The nanobody in this study covers a patch of the SpoIIAA-like protein from Roseivirga pacifica where strands bearing aromatic and aliphatic side chains meet loops and nearby helices. All structures and binding effects described here are inferred by computation, and none has been observed experimentally.

Target sequence: MKTQKTIALVEGYVYANYHVEKDVLVVVAFGKRADYSIENHIVSIEAYQRVKKVCVELGLKKMLIVSEVLGRIFITELKAMKDHIMRIDPSVSKGIKVVLVDTNYGSYLDNLFVEQTVISKGVEFRVFHDEAKGREWIGL

Starting nanobody: QVQLVESGGGLVQAGGSLRLSCAASGSGFSTSPVGWYRQAPGKQRELVAAISSRGYTNYADSVKGRFTLSRDNAKNTVYLQMNSLKPEDTAVYYCNVQAPGEYWGQGTQVTVSS

A model of the two together, with the target as the first chain:
Amino acid sequence: MKTQKTIALVEGYVYANYHVEKDVLVVVAFGKRADYSIENHIVSIEAYQRVKKVCVELGLKKMLIVSEVLGRIFITELKAMKDHIMRIDPSVSKGIKVVLVDTNYGSYLDNLFVEQTVISKGVEFRVFHDEAKGREWIGL
Amino acid sequence: QVQLVESGGGLVQAGGSLRLSCAASGSGFSTSPVGWYRQAPGKQRELVAAISSRGYTNYADSVKGRFTLSRDNAKNTVYLQMNSLKPEDTAVYYCNVQAPGEYWGQGTQVTVSS
């Protein structure tokens, strides 16, 4: 039996499809970020919290996010994302090992900016550019 | 290095169809999302459609149901089928690849007359 669903992370801009591979929830993000929209990044972060709850409901402890979202994250947006991440209750996230793979090198560097913030919340989290390396790290 | 070449633009009457192609040379195309953008005179460039490396598609509301984006990774090519064209679709259309770095084509003009 296969669990697969497409949801909006940011309606009109960014979407995710998720399915299960082995013991991992695999989430593929796609679409395009709205240029310079702090609100849309906050909405997306909160949508990923809902996806983490799906991961828990399925009895899974591992999540692989493969991001193919077009567009860059500007520095002021990254700072706002960091501040928002620091405010999130990490209790759901602490039970889940998370890998983010960003296939666009610029976006990969953007997401590295927040990696340490996520880790400082006690979340097991890594960011990769290479999907094969990310899959290896998560046990796929 | 990735080089992108758009083709398939032209003049068409309202209600007509065009098929745009974006052909890529170089490595990395098959692992990259591809976006089609358009820019009308006096307007900002806007995303029209995007397709992930796995074929997941996303469309601007103004073109949903009329435009279909597909890709052929063996040919390093993306196709935008544009049906039921309207004068409001008149613009220069650009394709964009963002892996490993950001690349844009030169653009192809689409003109839809009433």
């Amino acid at each position: 039996m296969k669990t697969q669903k497409t949801i909006a992370l940011v309606e009109g801009y960014v979407y995710a499809n998720y399915h299960v591979e082995k013991d991992v929830l695999v989430v593929v993000a796609f679409g395009k970020r709205a240029d310079y929209s702090i609100e849309n990044h906050i909405v997306s972060i909160e949508a990923y919290q809902r996806v983490k709850k799906v991961c828990v409901e399925l009895g899974l402890k591992k999540m692989l996010i493969v991001s193919e979202v077009l567009g860059r994250i500007f520095i002021t947006e990254l700072k706002a994302m960091k501040d928002h991440i620091m405010r999130i209750d990490p209790s759901v996230s602490k039970g889940i090992k998370v890998v983010l793979v960003d296939t666009n090198y610029g976006s990969y560097l953007d997401n590295l900016f927040v990696e340490q913030t996520v880790i400082s919340k006690g979340v097991e989290f890594r960011v990769f550019h290479d999907e094969a390396k990310g899959r290896e790290w998560i046990g796929l | 290095q990735v080089q992108l070449v758009e083709s398939g633009g032209g003049l068409v009457q309202a209600g007509g169809s065009l098929r745009l192609s974006c052909a890529a040379s170089g490595s990395g195309f098959s692992t990259s999302p591809v976006g089609w953008y358009r820019q009308a005179p006096g307007k900002q460039r806007e995303l029209v459609a995007a397709i992930s490396s796995r074929g997941y598609t996303n469309y601007a509301d103004s073109v949903k149901g009329r435009f279909t984006l597909s890709r052929d990774n063996a040919k390093n090519t993306v196709y935008l089928q544009m049906n039921s064209l309207k004068p409001e679709d008149t613009a220069v259309y650009y394709c964009n690849v963002q892996a490993p770095g950001e690349y844009w084509g030169q653009g192809t003009q689409v003109t839809v007359s009433s």

Numbering runs sequentially along each chain, without an antibody numbering scheme. Every change is to the nanobody, and each variant is built on and compared with the current lead, initially the starting design.

## Positions 34 and 35

What happens with p.Val34Leu + p.Gly35Arg, at CDR1 residues that only graze target Leu70? The predicted effect is negative, and no reliable binding arrangement emerges. Added bulk may crowd this region, but the two changes cannot be separated.

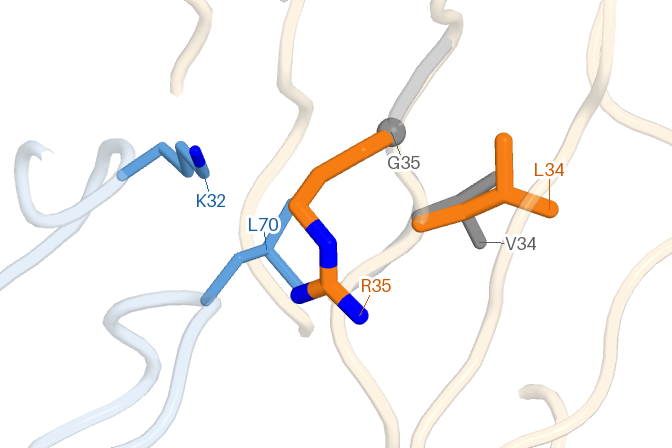
p.Val34Leu + p.Gly35Arg is overlaid on the earlier pose near target Lys32 and Leu70, with old side chains gray, new ones orange and target residues blue. Throughout, dashed lines are the polar contacts of just the one model drawn; the discussion ignores those that don't recur across predictions.

## Glycine at 56

In CDR2, Tyr56 hydrogen-bonds to target Asn17 and rests against Asn17, Val28 and Phe30, so what does p.Tyr56Gly do? It is expected to reduce affinity. The model finds no convincing pose, plausibly because glycine leaves these strand residues uncovered.

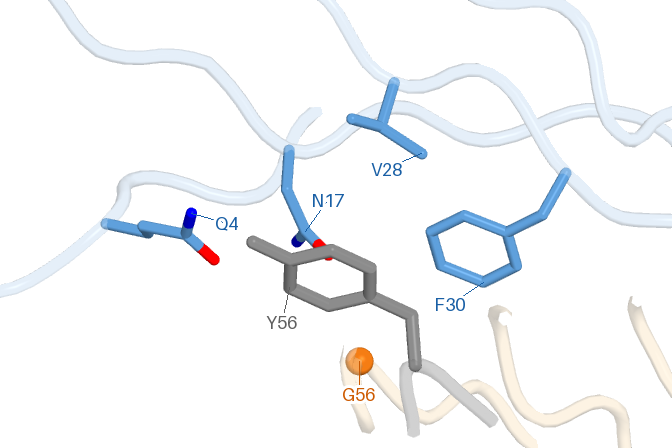
p.Tyr56Gly is shown with target Asn17, Val28 and Phe30.

## Positions 35 and 56

How does p.Gly35Ser + p.Tyr56Arg fare, altering a marginal contact with target Leu70 and the same tyrosine? Its predicted effect is negative, with the pose left uncertain. Charged arginine may suit the largely nonpolar patch poorly, though the serine could also contribute.

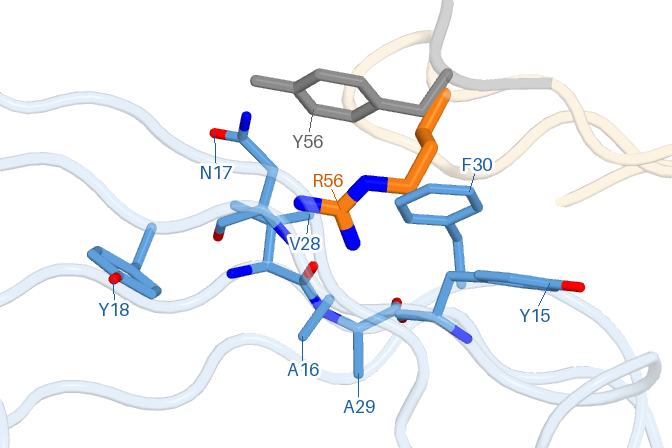
p.Tyr56Arg is overlaid on the earlier pose near target Tyr15, Asn17, Val28 and Phe30.

## Positions 99 and 100

What about p.Ala99Ser + p.Pro100Tyr in CDR3, where the old residues just brush target Thr103 and Tyr105, respectively? The pair is expected to enhance affinity and becomes the current lead. Ser99 forms a backbone-to-backbone hydrogen bond with target Tyr105, while Tyr100 lies against target Tyr105 and His129.

These gains apparently outweigh losing the contact of Asn58 with target Phe30 and the backbone bond of Gln98 to target Asn104. Removing proline frees a backbone amide and tyrosine adds surface, but the credit is shared.

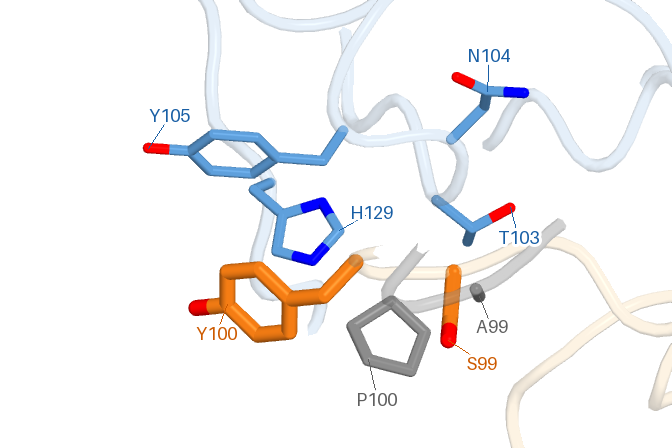
p.Ala99Ser + p.Pro100Tyr appears with target Thr103, Asn104, Tyr105 and His129.

## Position 53

Ser53 in CDR2 hydrogen-bonds to target Glu68 through both backbone and side chain; what follows from p.Ser53Tyr? A large reduction in affinity is predicted. Only the backbone bond survives, suggesting that the small hydroxyl matters in this setting.

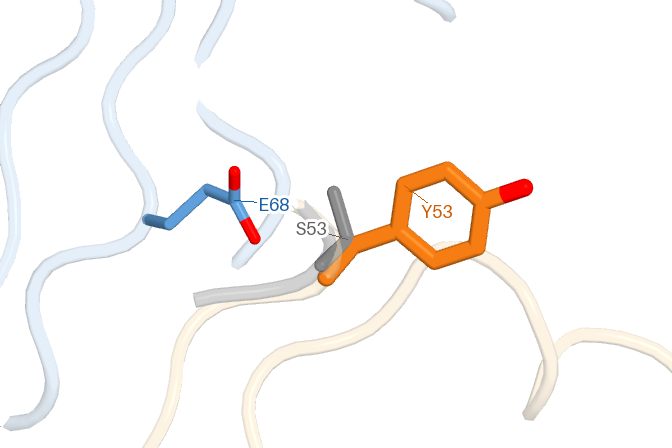
p.Ser53Tyr is shown beside target Glu68.

## Leucine at 56

What does p.Tyr56Leu make of the tyrosine's contacts with target Asn17, Val28 and Phe30? Predicted affinity is essentially unchanged, and the current lead stays. Leucine covers the same residues without the hydrogen bond, so that bond seems dispensable.

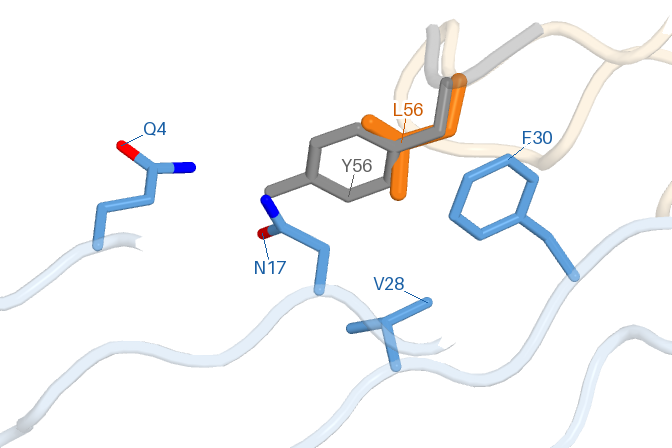
p.Tyr56Leu is drawn with target Asn17, Val28 and Phe30.

## Histidine at 56

And p.Tyr56His, which puts a smaller ring at that same site? The predicted effect is neutral, so it is not adopted. Histidine keeps both the packing and the bond to target Asn17, apparently doing the same job as tyrosine.

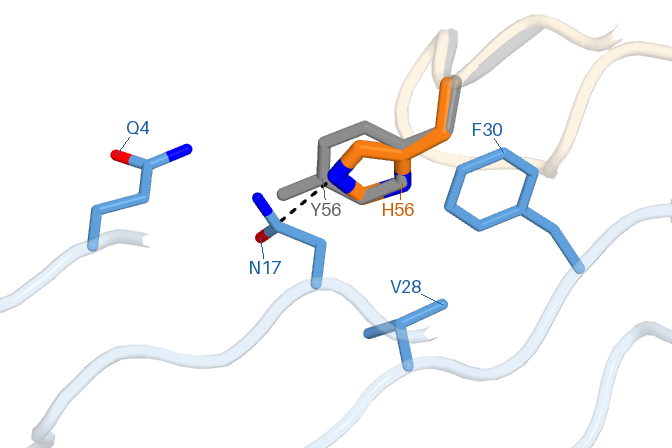
p.Tyr56His appears with target Asn17, Val28 and Phe30.

## Positions 58 and 99

Asn58 in CDR2 touches target Tyr15 and Gly31, and Ser99 bonds to the backbone of target Tyr105, so how does p.Asn58Phe + p.Ser99Leu compare? It is expected to reduce affinity. Phe58 additionally reaches target Gly12 and Tyr13, but Leu99 loses the backbone bond and Tyr100 leaves target His129. A loosened CDR3 may cost more than the ring gains.

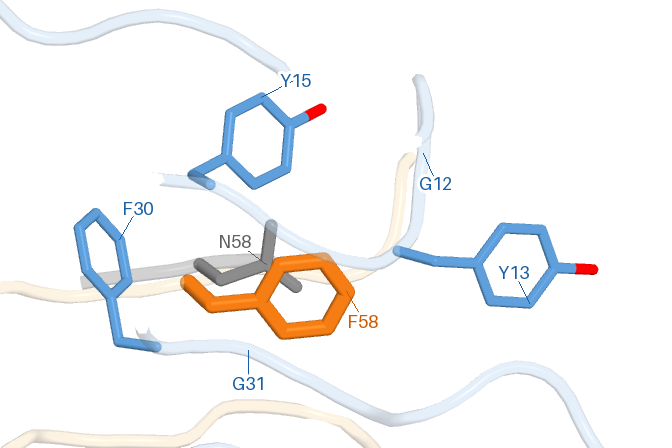
p.Asn58Phe is shown among target Gly12, Tyr13, Tyr15, Phe30 and Gly31.

## Position 54

What does p.Arg54Ile do to a CDR2 residue that rests on target Val28 and forms salt bridges with Glu68 and Glu131, despite nearby Arg135? The predicted effect is strongly negative. No dependable pose remains, probably because isoleucine cannot pair with the glutamates.

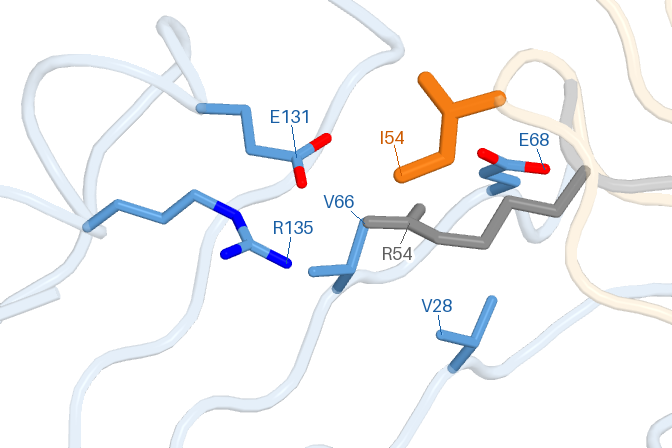
p.Arg54Ile is drawn with target Val28, Glu68, Glu131 and Arg135.

## Position 98

Gln98 in CDR3 lies against target Leu70 and hydrogen-bonds to Asn104 and the Gly71 backbone; how does p.Gln98Glu fare? Affinity is expected to fall sharply, and the model cannot place the nanobody with confidence. Glutamate has a similar shape, but lacks the amide hydrogen donor and brings negative charge near target Glu68, either of which could be responsible.

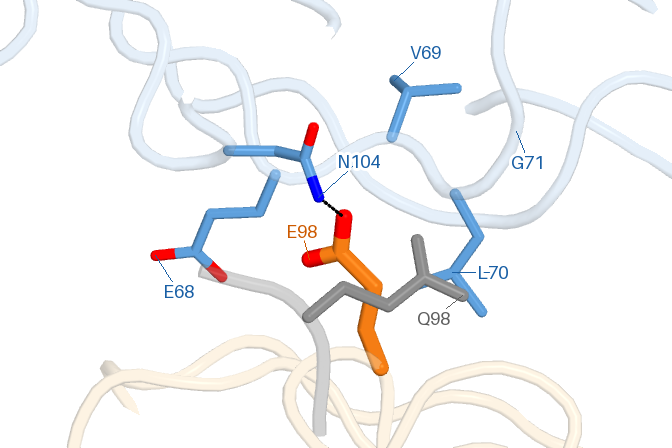
p.Gln98Glu appears with target Glu68, Leu70, Gly71 and Asn104.

## Positions 33 and 52

What comes of p.Pro33Gly + p.Ser52Asn, where the CDR1 proline contacts target Glu68 and Leu70 and the CDR2 serine contacts Glu68? The predicted effect is negative. The nanobody shifts, both new residues make only faint contact, and Tyr56 loses its bond to target Asn17. Despite gains elsewhere, the original pair probably fits this loop more snugly.

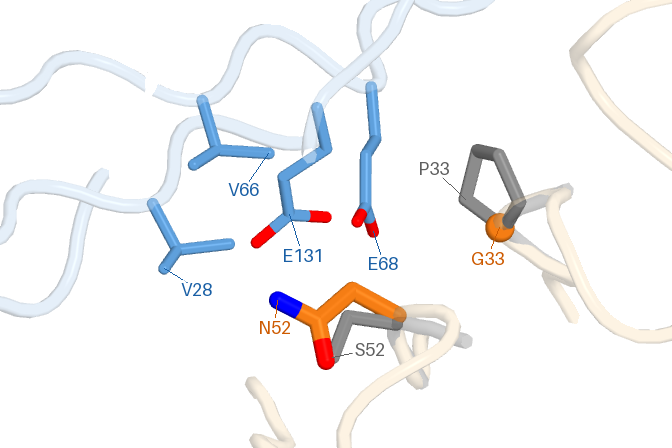
p.Pro33Gly + p.Ser52Asn is shown near target Val28, Glu68 and Glu131, with the old binder overlaid on the new pose.

## Positions 54 and 99

How does p.Arg54Tyr + p.Ser99Tyr perform, replacing the partner of target Glu68 and Glu131 along with the backbone partner of target Tyr105? It is expected to reduce affinity greatly. In a shifted pose, Tyr54 contacts target His19, Val26, Val28 and Val66 and hydrogen-bonds to Glu131 and Arg135, while Tyr99 makes no lasting contact. The extra packing seems unable to repay the lost salt bridges and backbone bond.

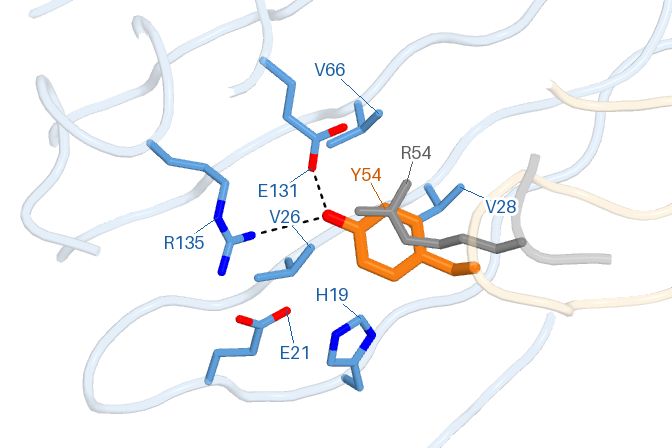
p.Arg54Tyr is drawn with target His19, Val26, Val28, Val66, Glu131 and Arg135.

## Position 32

Ser32 in CDR1 scarcely meets target Glu68, so what does p.Ser32Asn do? The predicted effect is strongly negative, with no trustworthy pose. The contacts do not explain this, though the serine might help shape its own loop.

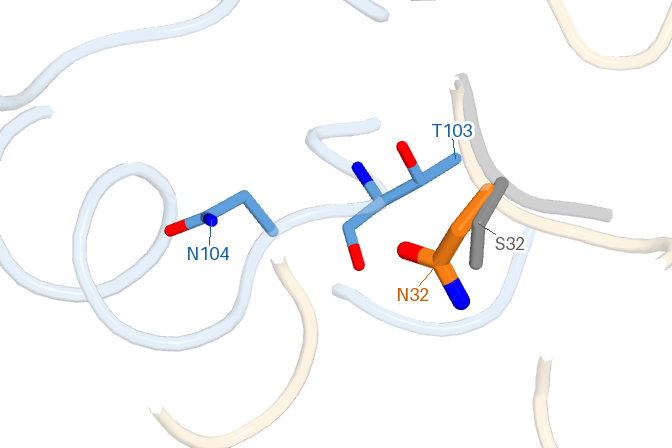
p.Ser32Asn appears near target Thr103 and Asn104.

## Positions 53 and 58

What happens with p.Ser53Tyr + p.Asn58Leu, given that the serine bonds to target Glu68 and the asparagine touches target Tyr15 and Gly31? The predicted effect is positive, and both changes enter the current lead. Tyr53 keeps just the backbone bond, while Leu58 adds target Tyr13 to the old contacts.

Since p.Ser53Tyr alone was strongly unfavorable on the same parent, leucine makes the difference here, probably through nonpolar packing against the target tyrosines. Leu58 is never tested without Tyr53.

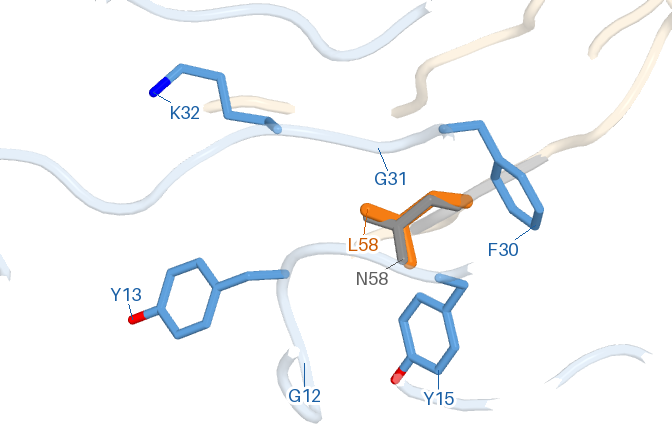
p.Asn58Leu is shown with target Tyr13, Tyr15, Phe30 and Gly31.

## Position 101

Gly101 in CDR3 has no persistent contact with the target; what is the effect of p.Gly101Glu? It is expected to enhance affinity, and the variant becomes the current lead. Glu101 also stays clear of the target, but nanobody Thr31 now bonds to the backbone of target Thr103, and Pro33 reaches target Val69 and Asn104.

Meanwhile, framework Tyr37 leaves target Lys32, and Gln98 gives up its packing on target Leu70 and its bond to Gly71. The benefit looks indirect, perhaps arising from a reshaped CDR3.

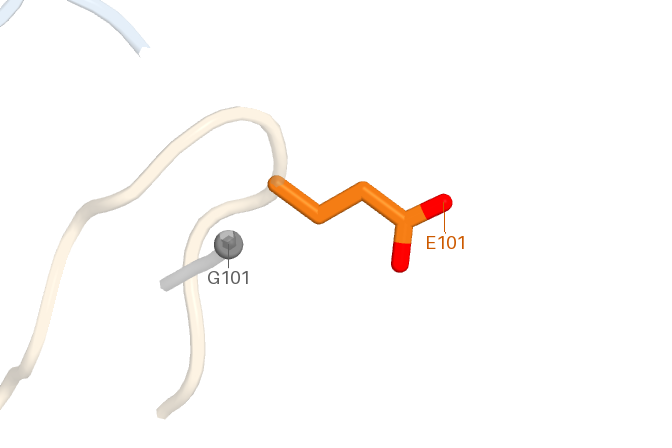
p.Gly101Glu is shown with no target residue near enough to draw.

## Positions 56 and 58

With Tyr56 on target Asn17, Val28 and Phe30, and Leu58 on target Tyr13, Tyr15 and Gly31, what does p.Tyr56Leu + p.Leu58Phe bring? A large drop in affinity is predicted. Leu56 retains the packing without the hydrogen bond, and Phe58 also reaches target Lys32. CDR3 gains contacts, but the recently acquired CDR1 contacts disappear.

Leu56 was neutral earlier, so the bulkier Phe58 may be unsettling the fit, although this variant does not isolate it.

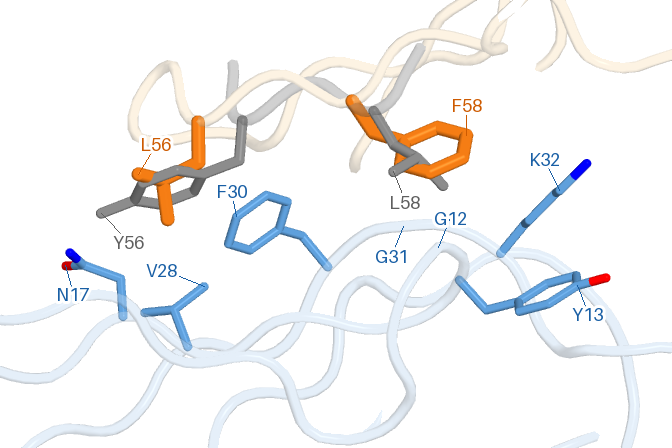
p.Tyr56Leu + p.Leu58Phe appears with target Tyr13, Asn17, Val28, Phe30, Gly31 and Lys32.

## Positions 56 and 100

What of p.Tyr56Gly + p.Tyr100Trp, when Tyr56 covers the strand patch and Tyr100 now touches target Leu109 and bonds through its backbone to target Arg72? The pair is expected to reduce affinity. Gly56 only skims target Phe30, Trp100 lies against target Tyr105 and His129, and the newer CDR1 contacts are again lost. Glycine was unfavorable alone, so tryptophan's own effect remains unclear.

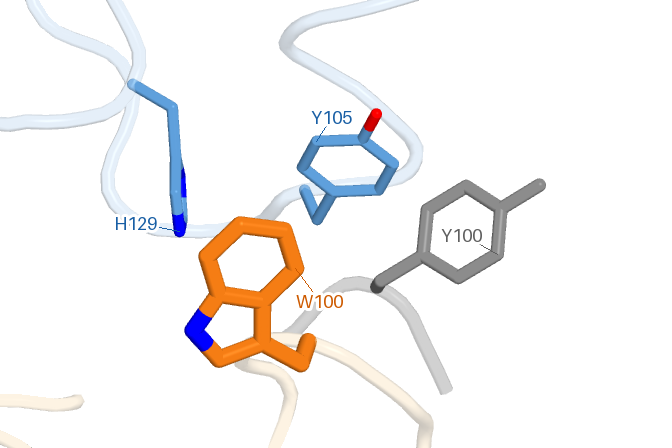
p.Tyr100Trp is drawn with target Tyr105 and His129, with the old binder overlaid on the new pose.

## Asparagine at 56

How does p.Tyr56Asn compare with the ring that contacts target Asn17, Val28 and Phe30? Predicted affinity barely moves, and the current lead is kept. Asn56 touches only target Phe30, and Tyr53 loses its backbone bond to target Glu68. The contacts do not account for this tolerance, but a modest side chain may be enough here.

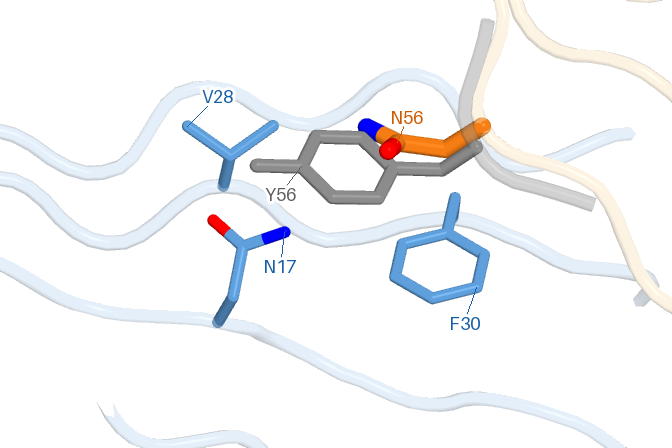
p.Tyr56Asn is shown with target Asn17, Val28 and Phe30.

## The resulting design

The best design carries p.Ser53Tyr + p.Asn58Leu + p.Ala99Ser + p.Pro100Tyr + p.Gly101Glu. Its predicted effect relative to the start is strongly positive, and its interface is modelled with confidence.

Final nanobody: QVQLVESGGGLVQAGGSLRLSCAASGSGFSTSPVGWYRQAPGKQRELVAAISYRGYTLYADSVKGRFTLSRDNAKNTVYLQMNSLKPEDTAVYYCNVQSYEEYWGQGTQVTVSS

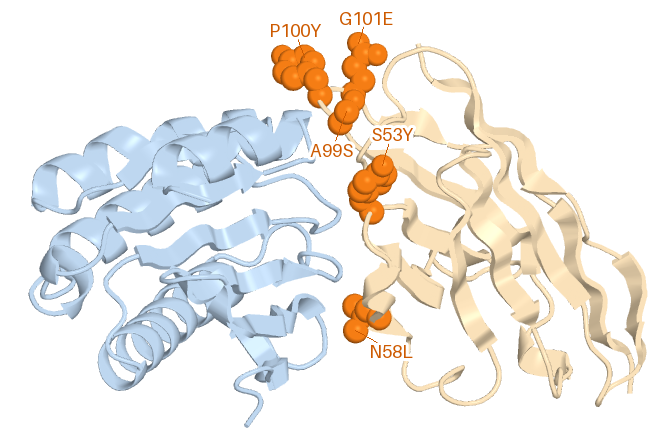
The whole final complex shows the target in pale blue, the binder in pale orange and the side chains that differ from the start as orange spheres.

## What this target wants

The predictions favor a binder that meets target Glu68 and Glu131 with a positive side chain, Arg54, while Pro33 and Ser52 fit closely around Glu68. On the strands, they favor Leu58, tested alongside Tyr53, against target Tyr13 and Tyr15. Position 56, near target Phe30, is more forgiving: tyrosine, histidine, leucine and asparagine each serve in the settings tried.

In CDR3, they favor a neutral amide at 98 and the Ser99 and Tyr100 pair, whose backbones finally bond to target Gly106 and Arg72, respectively. Glu101 appears to help without touching the target.

The predictions argue against removing the charge at 54, glutamate at 98, glycine at 56, asparagine at 32 and Tyr53 without Leu58. With less certainty, since they were tried only in combinations, they also discourage phenylalanine at 58, arginine at 56, and added bulk at 34, 35 or 99.